# Minibinder design against F1845 fimbrial protein

The target is the F1845 fimbrial protein of Escherichia coli.

Target sequence: MKKLAIMAAASMIFTVGSAQATFQASGTTGITTLTVTEECRVQVGNVTATLARSKLKDDTAIGVIGVTALGCNGLQAALQADPDNYDATNLYMTSRNHDKLNVKLKATDGSSWTYGNGVFYKTEGGNWGGHVGISVDGNQTDKPTGEYTLNLTGGYWTN

Starting sequence of the 90-residue minibinder: SEEKEKIREEAKKRLEEMKERVKDEPEGVEIVNVLLDYAKYSENIYDALEGMKKTLKFLKKIPKYEDHNDFIDELEEIVDELLEKVDELN

Folding the sequences together gives this model.
């Protein structure tokens, strides 16, 4: 053990008759508390997968999409598909040639989510961290080969 | 509780050990990271562990992970052991 000679000896020799002002504690302590929260942010992860066309059968699992909703304080986490990824009935992945591969979403932790008109949103509000499974919706083994994409933007759902 | 938070920390530790075992296998790392997300973001350990268990069953259906089914089975055993510990606290 090394002893530091911490003789920052403050030889503040005290002068006689000092007129130096000093702090004299004579009251109470007040405490200010600020709770800082983040605004509701829903981050959506990327997924890559490769499937042979012969595996494009109903319920074939494609992957899991990480979703993190923080600061939501009762707001319902939601995923909005791009306009090119849904119509009145279906949610789908889209190729550059405008081929459509129908898909369906489900939270893999069993929590309740609702899908409608391109939006997949959690029934109960608040923070959530989990994964949304994406699977093939219906037998589609006749689809052309190629790259299909689905763009989901995180946000919250308001009623 | 303090006891349930110890189980959360045990889950993280065991999952990080499993991640180290598969550090050279990108798909294995992905699988463990999915479980670590539950340990980080779920409000309570029971929901986290149930979420992990249900998600592992889904991961076994993904063709990308077909060569990791034995590894997923090991992770399921870890989750089940931890669920038993949580049940013993109730």
């Amino acid at each position: 053990m090394k002893k530091l000679a911490i003789m920052a000896a403050a030889s503040m020799i005290f002068t006689v008759g000092s007129a130096q002002a000093t702090f004299q504690a004579s009251g109470t302590t007040g405490i200010t508390t600020l709770t800082v929260t983040e605004e509701c942010r829903v981050q959506v992860g990327n997924v890559t997968a490769t499937l042979a066309r012969s595996k494009l059968k109903d319920d074939t699992a494609i992957g899991v999409i990480g979703v993190t909703a923080l600061g939501c304080n009762g707001l319902q986490a939601a995923l909005q598909a791009d306009p090119d990824n849904y119509d009145a009935t279906n949610l789908y992945m889209t190729s550059r040639n405008h081929d459509k591969l129908n898909v369906k979403l489900k939270a893999t932790d069993g929590s309740s989510w609702t899908y409608g008109n391109g939006v997949f949103y959690k029934t109960e509000g608040g923070n959530w961290g989990g994964h949304v499974g994406i699977s093939v919706d219906g037998n589609q083994t006749d689809k052309p080969t190629g790259e299909y994409t689905l763009n989901l933007t995180g946000g919250y759902w308001t009623n | 509780s303090e006891e349930k938070e110890k189980i959360r920390e045990e889950a993280k530790k065991r999952l990080e050990e499993m991640k180290e075992r598969v550090k050279d296998e990108p798909e294995g790392v992905e699988i463990v990271n999915v479980l670590l997300d539950y340990a980080k973001y779920s409000e309570n350990i029971y929901d986290a562990l149930e979420g992990m268990k249900k998600t592992l069953k889904f991961l076994k259906k993904i063709p990308k992970y077909e060569d990791h089914n034995d590894f997923i089975d090991e992770l399921e055993e870890i989750v089940d052991e931890l669920l038993e510990k949580v049940d013993e606290l109730n």

All structures and binding effects described here are computed predictions, not laboratory measurements.

## 1. S42R

Binder S42 sits in the loop after helix 2 and only grazes target G129. Per the model, binding after S42R moves upward relative to the starting design.

R42 forms a salt bridge with target D109 and a hydrogen bond to the G129 backbone. Arginine's reach and positive charge probably explain the gain. Binder Y38 also trades its D109 contact for a hydrogen bond to target H131, and binder P63 picks up target K55 and T60. This design becomes the baseline, the best so far, on which further mutations are made.

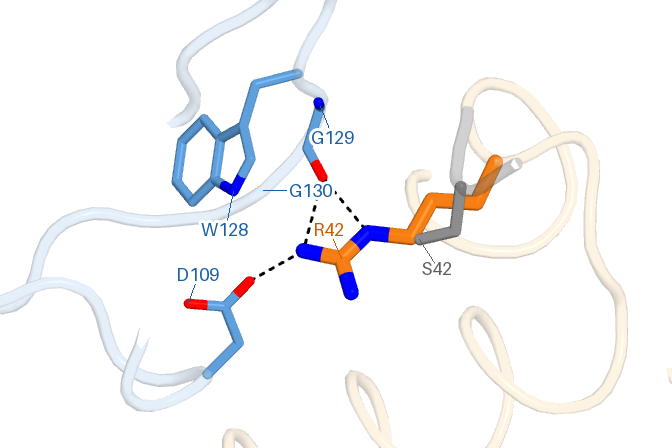
S42R beside target D109, G129 and G130, with the old side chain gray, the new one orange and target residues blue. These views use one predicted model apiece and draw its polar contacts as dashes; the description keeps to bonds found in a majority of the models.

## 2. D37Y and F58M

Binder D37, in helix 2, touches and hydrogen-bonds to target H131. Binder F58, in helix 3, rests against target A61, V64, T108 and G133. The predicted binding outlook for D37Y with F58M is strongly negative.

Y37 spreads over target G66, V67 and G129 to H131, and hydrogen-bonds to V67 and T68. M58 keeps only T108, and binder P63 loses target K55 and T60. Losing the aromatic ring at 58 may outweigh the added contacts at 37, but the mutations cannot be separated. Neither is kept.

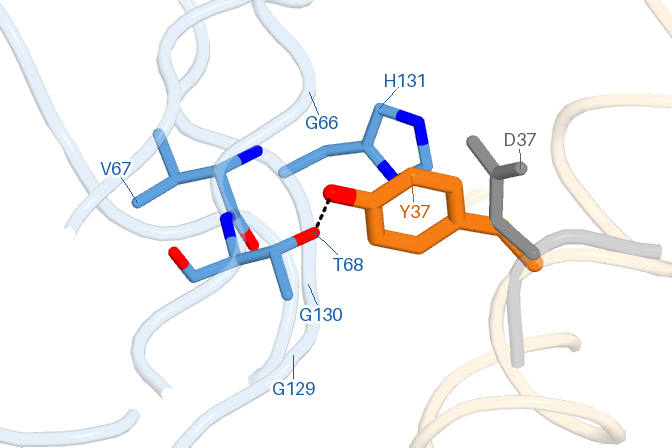
D37Y with target G66 to T68 and G129 to H131.

## 3. F58G

This design changes only binder F58, whose ring covers target A61, V64, T108 and G133. Computed against the baseline, F58G is strongly negative for binding.

The model can no longer place the binder reliably. Glycine removes the ring and also tends to destabilize helices, so both the interface and helix 3 may suffer. F58 stays.

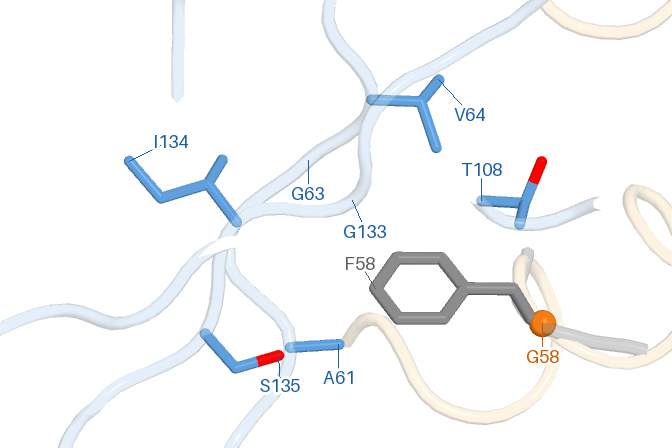
F58G overlaid on the baseline pose, near target A61, V64, T108 and G133.

## 4. F58Y

Tyrosine adds a hydroxyl to the binder ring that meets target A61, V64, T108 and G133. Per the model, binding after F58Y moves neither up nor down.

Y58 touches the same residues, and its hydroxyl finds no hydrogen-bond partner on the target. The ring itself appears to do the work on this patch of small side chains. The baseline is unchanged.

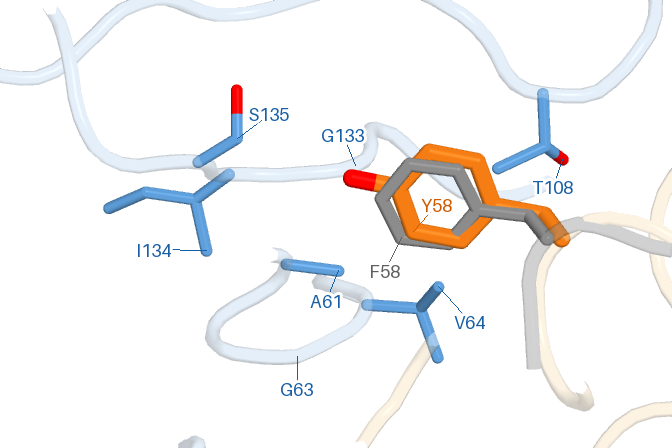
F58Y with target A61, V64, T108 and G133.

## 5. D37L

Binder D37 reaches only target H131, which it touches and hydrogen-bonds to. The predicted binding outlook for D37L is positive.

L37 gives up the hydrogen bond but lies across target T68, G129, G130 and H131. Binder T55 gains contact with H131, while binder I62 loses target A61 and binder P63 loses target K55 and T60. The target's glycines leave the strand surface exposed, and leucine probably covers it better than a short, charged aspartate. D37L joins S42R in the baseline.

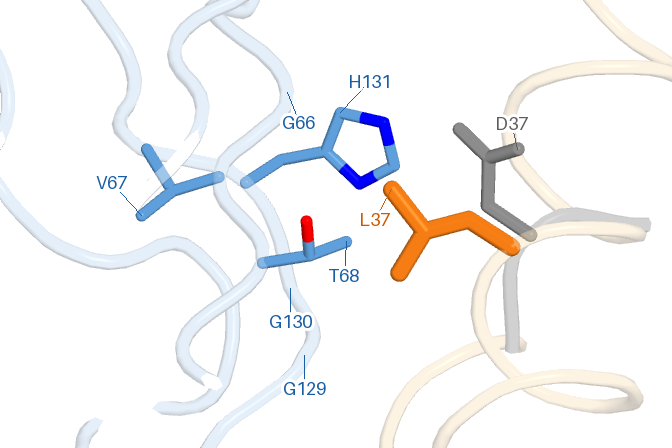
D37L with target T68 and G129 to H131.

## 6. F58Y

With L37 now in place, tyrosine again replaces binder F58, which still contacts target A61, V64, T108 and G133. Computed against the new baseline, the outcome is flat for binding.

Y58 preserves those contacts, although binder T55 slips away from target H131. The hydroxyl seems tolerated but unhelpful in both backgrounds, and it is not carried forward.

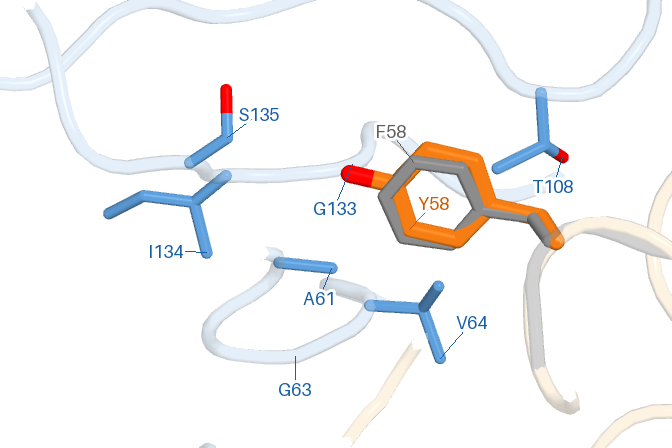
F58Y in the L37 background, with target A61, V64, T108 and G133.

## 7. P63L

Binder P63 lies in the loop after helix 3 and leans on target L51. Per the model, binding after P63L moves sharply downward.

The prediction yields no dependable binding arrangement, so there are no new contacts to interpret. Proline restricts the backbone and may help shape the loop in this particular baseline, but that is tentative. P63 stays.

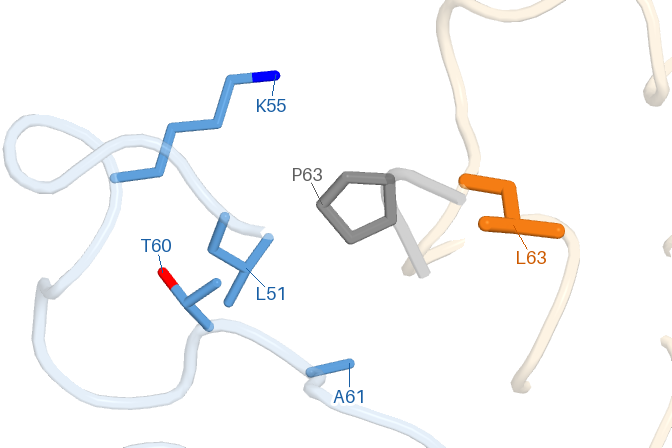
P63L overlaid on the baseline pose, near target L51, K55, T60 and A61.

## 8. I62V

Binder I62, in the same loop, touches target G63. The predicted binding outlook for I62V is neutral.

V62 holds on to G63 and also reaches target A61. Valine is branched and hydrophobic like isoleucine, only one carbon smaller, and seems to serve equally well here. The baseline keeps I62.

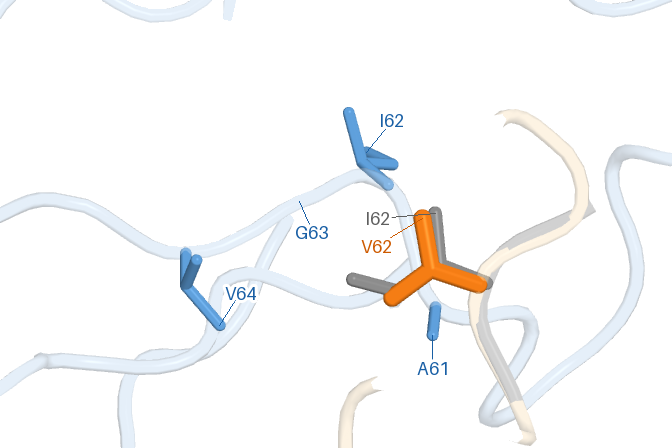
I62V with target A61 to V64.

## 9. K6E

Binder K6 is in helix 1 and has no consistent contact with the target. Computed against the baseline, K6E is flat for binding.

E6 also stays clear of the target, which probably explains why reversing the charge matters so little. The mutation is not kept.

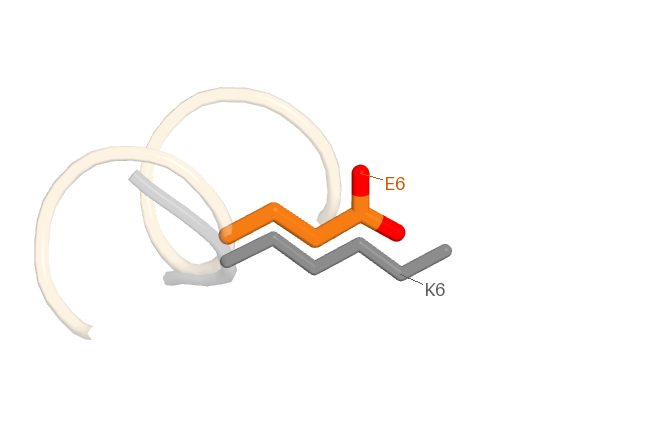
K6E, with no target residue close enough to draw.

## 10. V34D and K64L

Binder V34, in helix 2, rests on target H131. Binder K64, in the loop after helix 3, hydrogen-bonds to the backbone of target T48. Per the model, binding after V34D and K64L moves sharply downward.

D34 still touches H131 and adds a hydrogen bond to it, while L64 makes no lasting target contact. Binder T55 also stops nestling against target T108. Partly burying a charge at 34 could cost more than the new bond repays, and leucine brings nothing visible at 64, but neither effect is isolated. Both mutations are dropped.

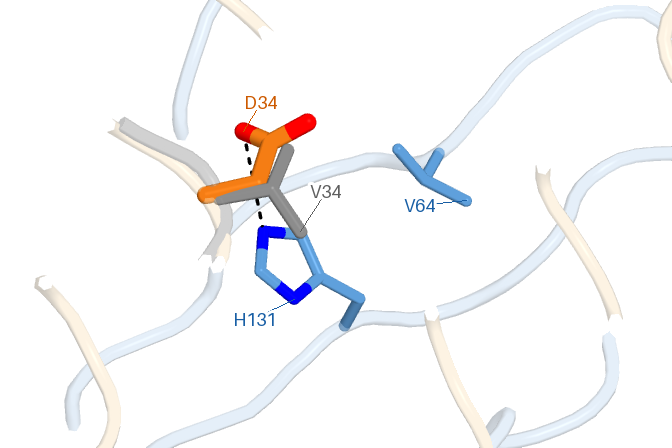
V34D with target V64 and H131.

## 11. G51R and F58T

Both binder positions are in helix 3. G51 has no regular target contact, while F58 covers target A61, V64, T108 and G133. The predicted binding outlook for the pair is strongly negative.

The model finds no convincing placement for the binder. Threonine is small and a poor helix former, so the result resembles F58G. A bulky arginine might also crowd the space around 51, and the blame cannot be divided. The baseline stands.

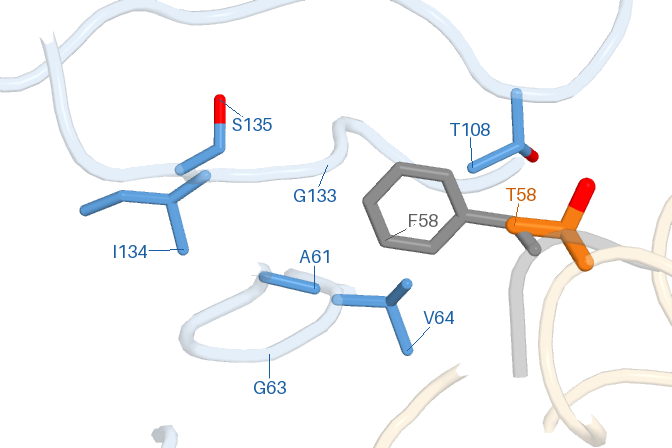
F58T with target A61, V64, T108 and G133.

## 12. L37I and L59Q

Binder L37 spans target T68 and G129 to H131, and binder L59, in helix 3, sits against target V64. Computed against the baseline, L37I with L59Q is strongly negative for binding.

I37 retains only G129 and H131, and Q59 just brushes V64. Binder Y38 also loses its contact and hydrogen bonds with H131. Isoleucine branches closer to the backbone than leucine, and polar glutamine is a poor match for valine, so either mutation could contribute. Neither is kept.

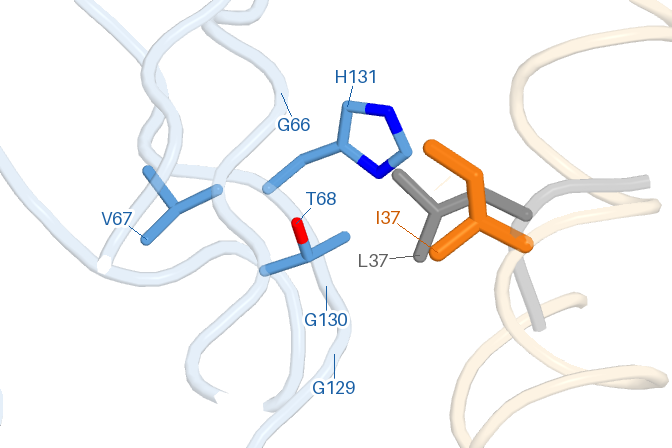
L37I with target T68 and G129 to H131.

## 13. Y38W

Binder Y38, in helix 2, touches target G130 and H131. It hydrogen-bonds to target T108 and to H131, including its backbone. Per the model, binding after Y38W moves neither up nor down.

W38 keeps G130 and a hydrogen bond to H131 and adds contact with D109, but loses the bonds to T108 and the H131 backbone. Binder L37, R42 and I62 gain contact with target G66, G129 and A61 respectively, while binder T55 loses H131. Extra surface coverage plausibly offsets the lost bonds. Y38 stays.

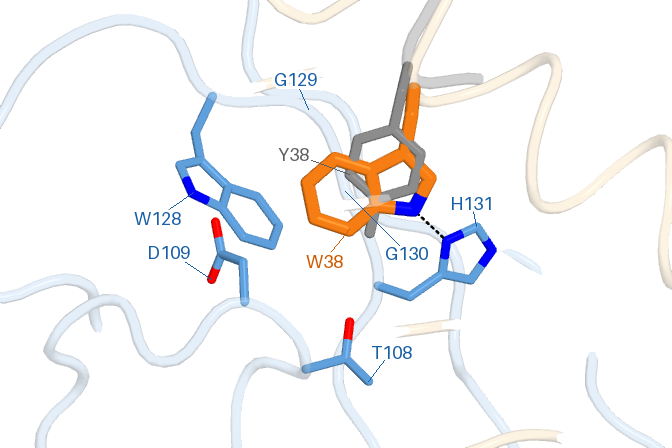
Y38W with target T108, D109, G130 and H131.

## 14. L37T

This design changes only binder L37, which lies across target T68, G129, G130 and H131. The predicted binding outlook for L37T is negative.

T37 reaches just G129 and H131, as I37 did, and binder Y38 and T55 both sit less snugly against H131. Threonine and isoleucine both branch at the first side-chain carbon, which suggests that leucine's shape matters for covering this surface. L37 stays.

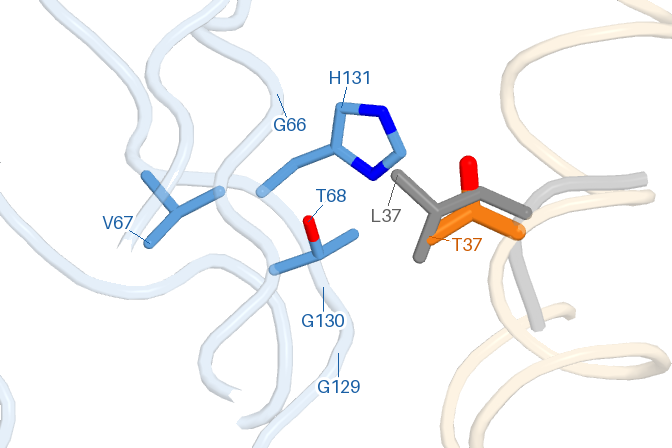
L37T with target T68 and G129 to H131.

## 15. K64F

Binder K64 meets the target through a hydrogen bond to the T48 backbone. Computed against the baseline, K64F is flat for binding.

F64 loses that bond and lies against target A49 and T50. Binder I62 gains target A61 and I62, and binder P63 regains target K55. The new contacts may compensate for the bond, which appears replaceable. The baseline keeps K64.

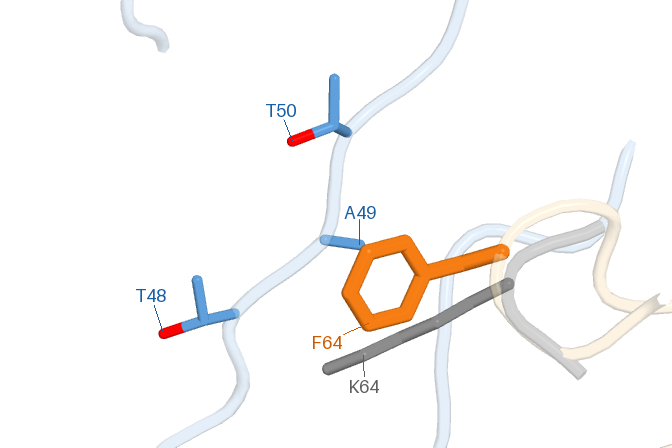
K64F with target T48, A49 and T50.

## 16. F58W and N69L

Binder F58 covers target A61, V64, T108 and G133, while binder N69, in helix 4, has no persistent target contact. Per the model, binding after F58W and N69L moves upward.

W58 touches the same residues, L69 remains off the interface, and binder I62 gains target A61. The larger ring may cover the patch more fully, and leucine, a better helix former than asparagine, may steady helix 4. Neither mutation is tested alone, so the credit stays with the pair. Both enter the baseline.

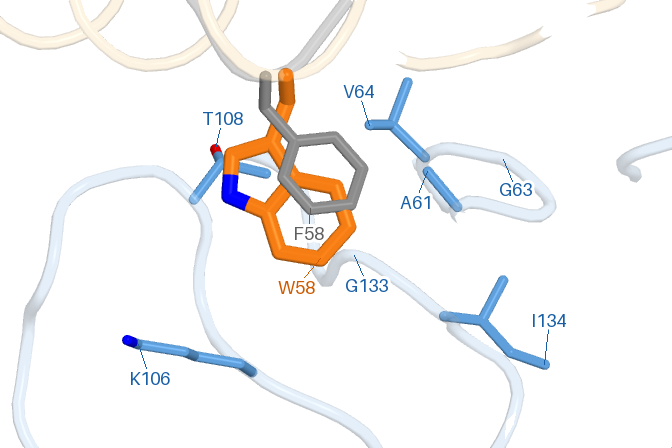
F58W with target A61, V64, K106, T108 and G133.

## 17. P63L

Leucine again replaces binder P63, which contacts target L51, this time with W58 and L69 present. The predicted binding outlook is neutral.

L63 keeps the L51 contact, and binder I62 shifts from target A61 to target I62. The same mutation was severely disruptive in design 7, so its predicted cost depends on the background. The newer baseline may tolerate a looser loop, though the contacts do not establish this. P63 is retained.

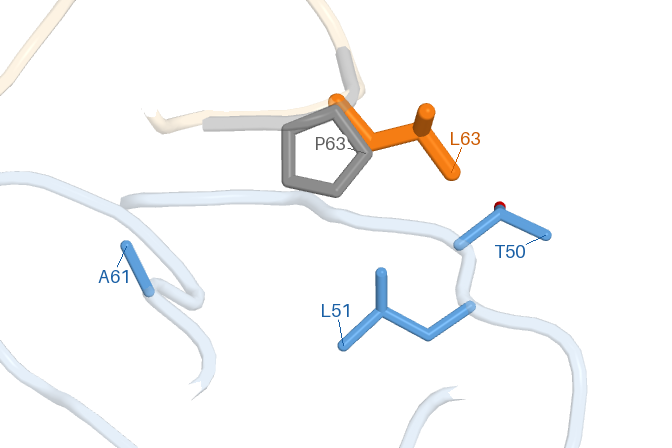
P63L with target T50, L51 and A61.

## 18. I62W

Binder I62 rests against target A61 and G63. Computed against the baseline, I62W is strongly negative for binding.

W62 touches target A61, I62 and G63 and hydrogen-bonds to the backbone of A61 and I62. However, binder L37 loses target T68 and G129, and binder T55 loses target H131. The bulky ring may tilt the binder, gaining local contacts at the expense of those around helix 2. The mutation is dropped.

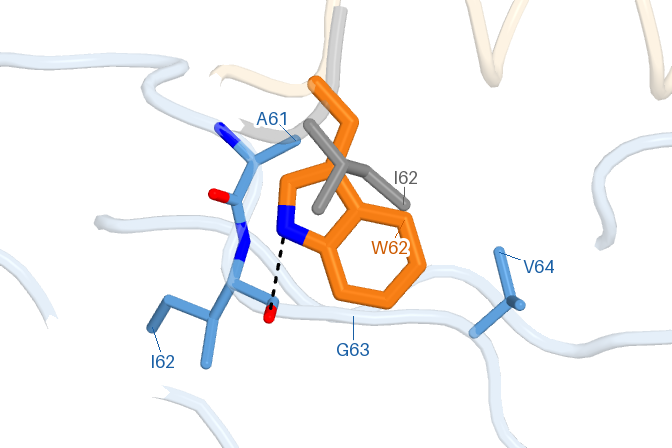
I62W with target A61 to V64.

## The resulting design

Design 16 is the best overall, carrying S42R, D37L, F58W and N69L. It is predicted to bind far better than the starting design, and the model is confident in its interface.

Final sequence: SEEKEKIREEAKKRLEEMKERVKDEPEGVEIVNVLLLYAKYRENIYDALEGMKKTLKWLKKIPKYEDHLDFIDELEEIVDELLEKVDELN

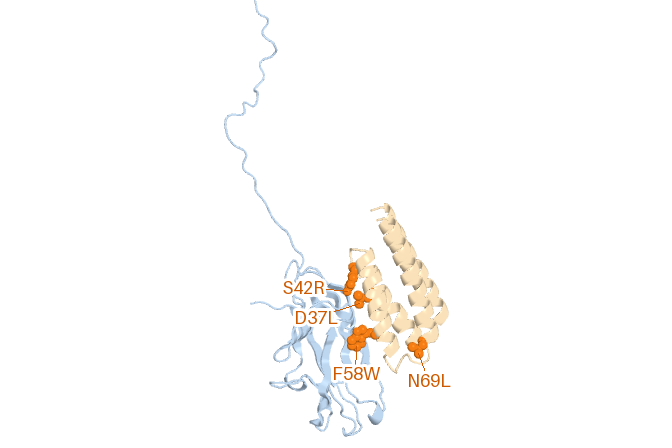
The final complex, with the target pale blue, the binder pale orange and the side chains that differ from the start as orange spheres.

## What the target wants from a binder

The predictions favor broad coverage of the target's glycine-rich strands. At binder position 58 they prefer an aromatic ring over target A61, V64, T108 and G133. Phenylalanine and tyrosine perform alike, and tryptophan does better when paired with N69L. At 37 they favor leucine across target T68 and G129 to H131, ahead of aspartate or threonine.

Among polar contacts, the model favors arginine at binder position 42, pairing with target D109 and the G129 backbone. Tyrosine or tryptophan at 38 supplies a ring and hydrogen bonding to target H131. Binder V34, Y41, K54, T55 and L59 complete this face, though none is tested alone. In the binder loop, isoleucine or valine suits 62, proline is the safer choice at 63, and lysine or phenylalanine serves at 64.

The predictions argue against removing the ring at 58 or placing tryptophan at 62. Aspartate at 34, tyrosine or isoleucine at 37, arginine at 51, glutamine at 59 and leucine at 64 appear only in unfavorable pairs, so they are suspect but not individually ruled out. Added hydrogen bonds do not guarantee better predicted binding, especially when contacts elsewhere are lost.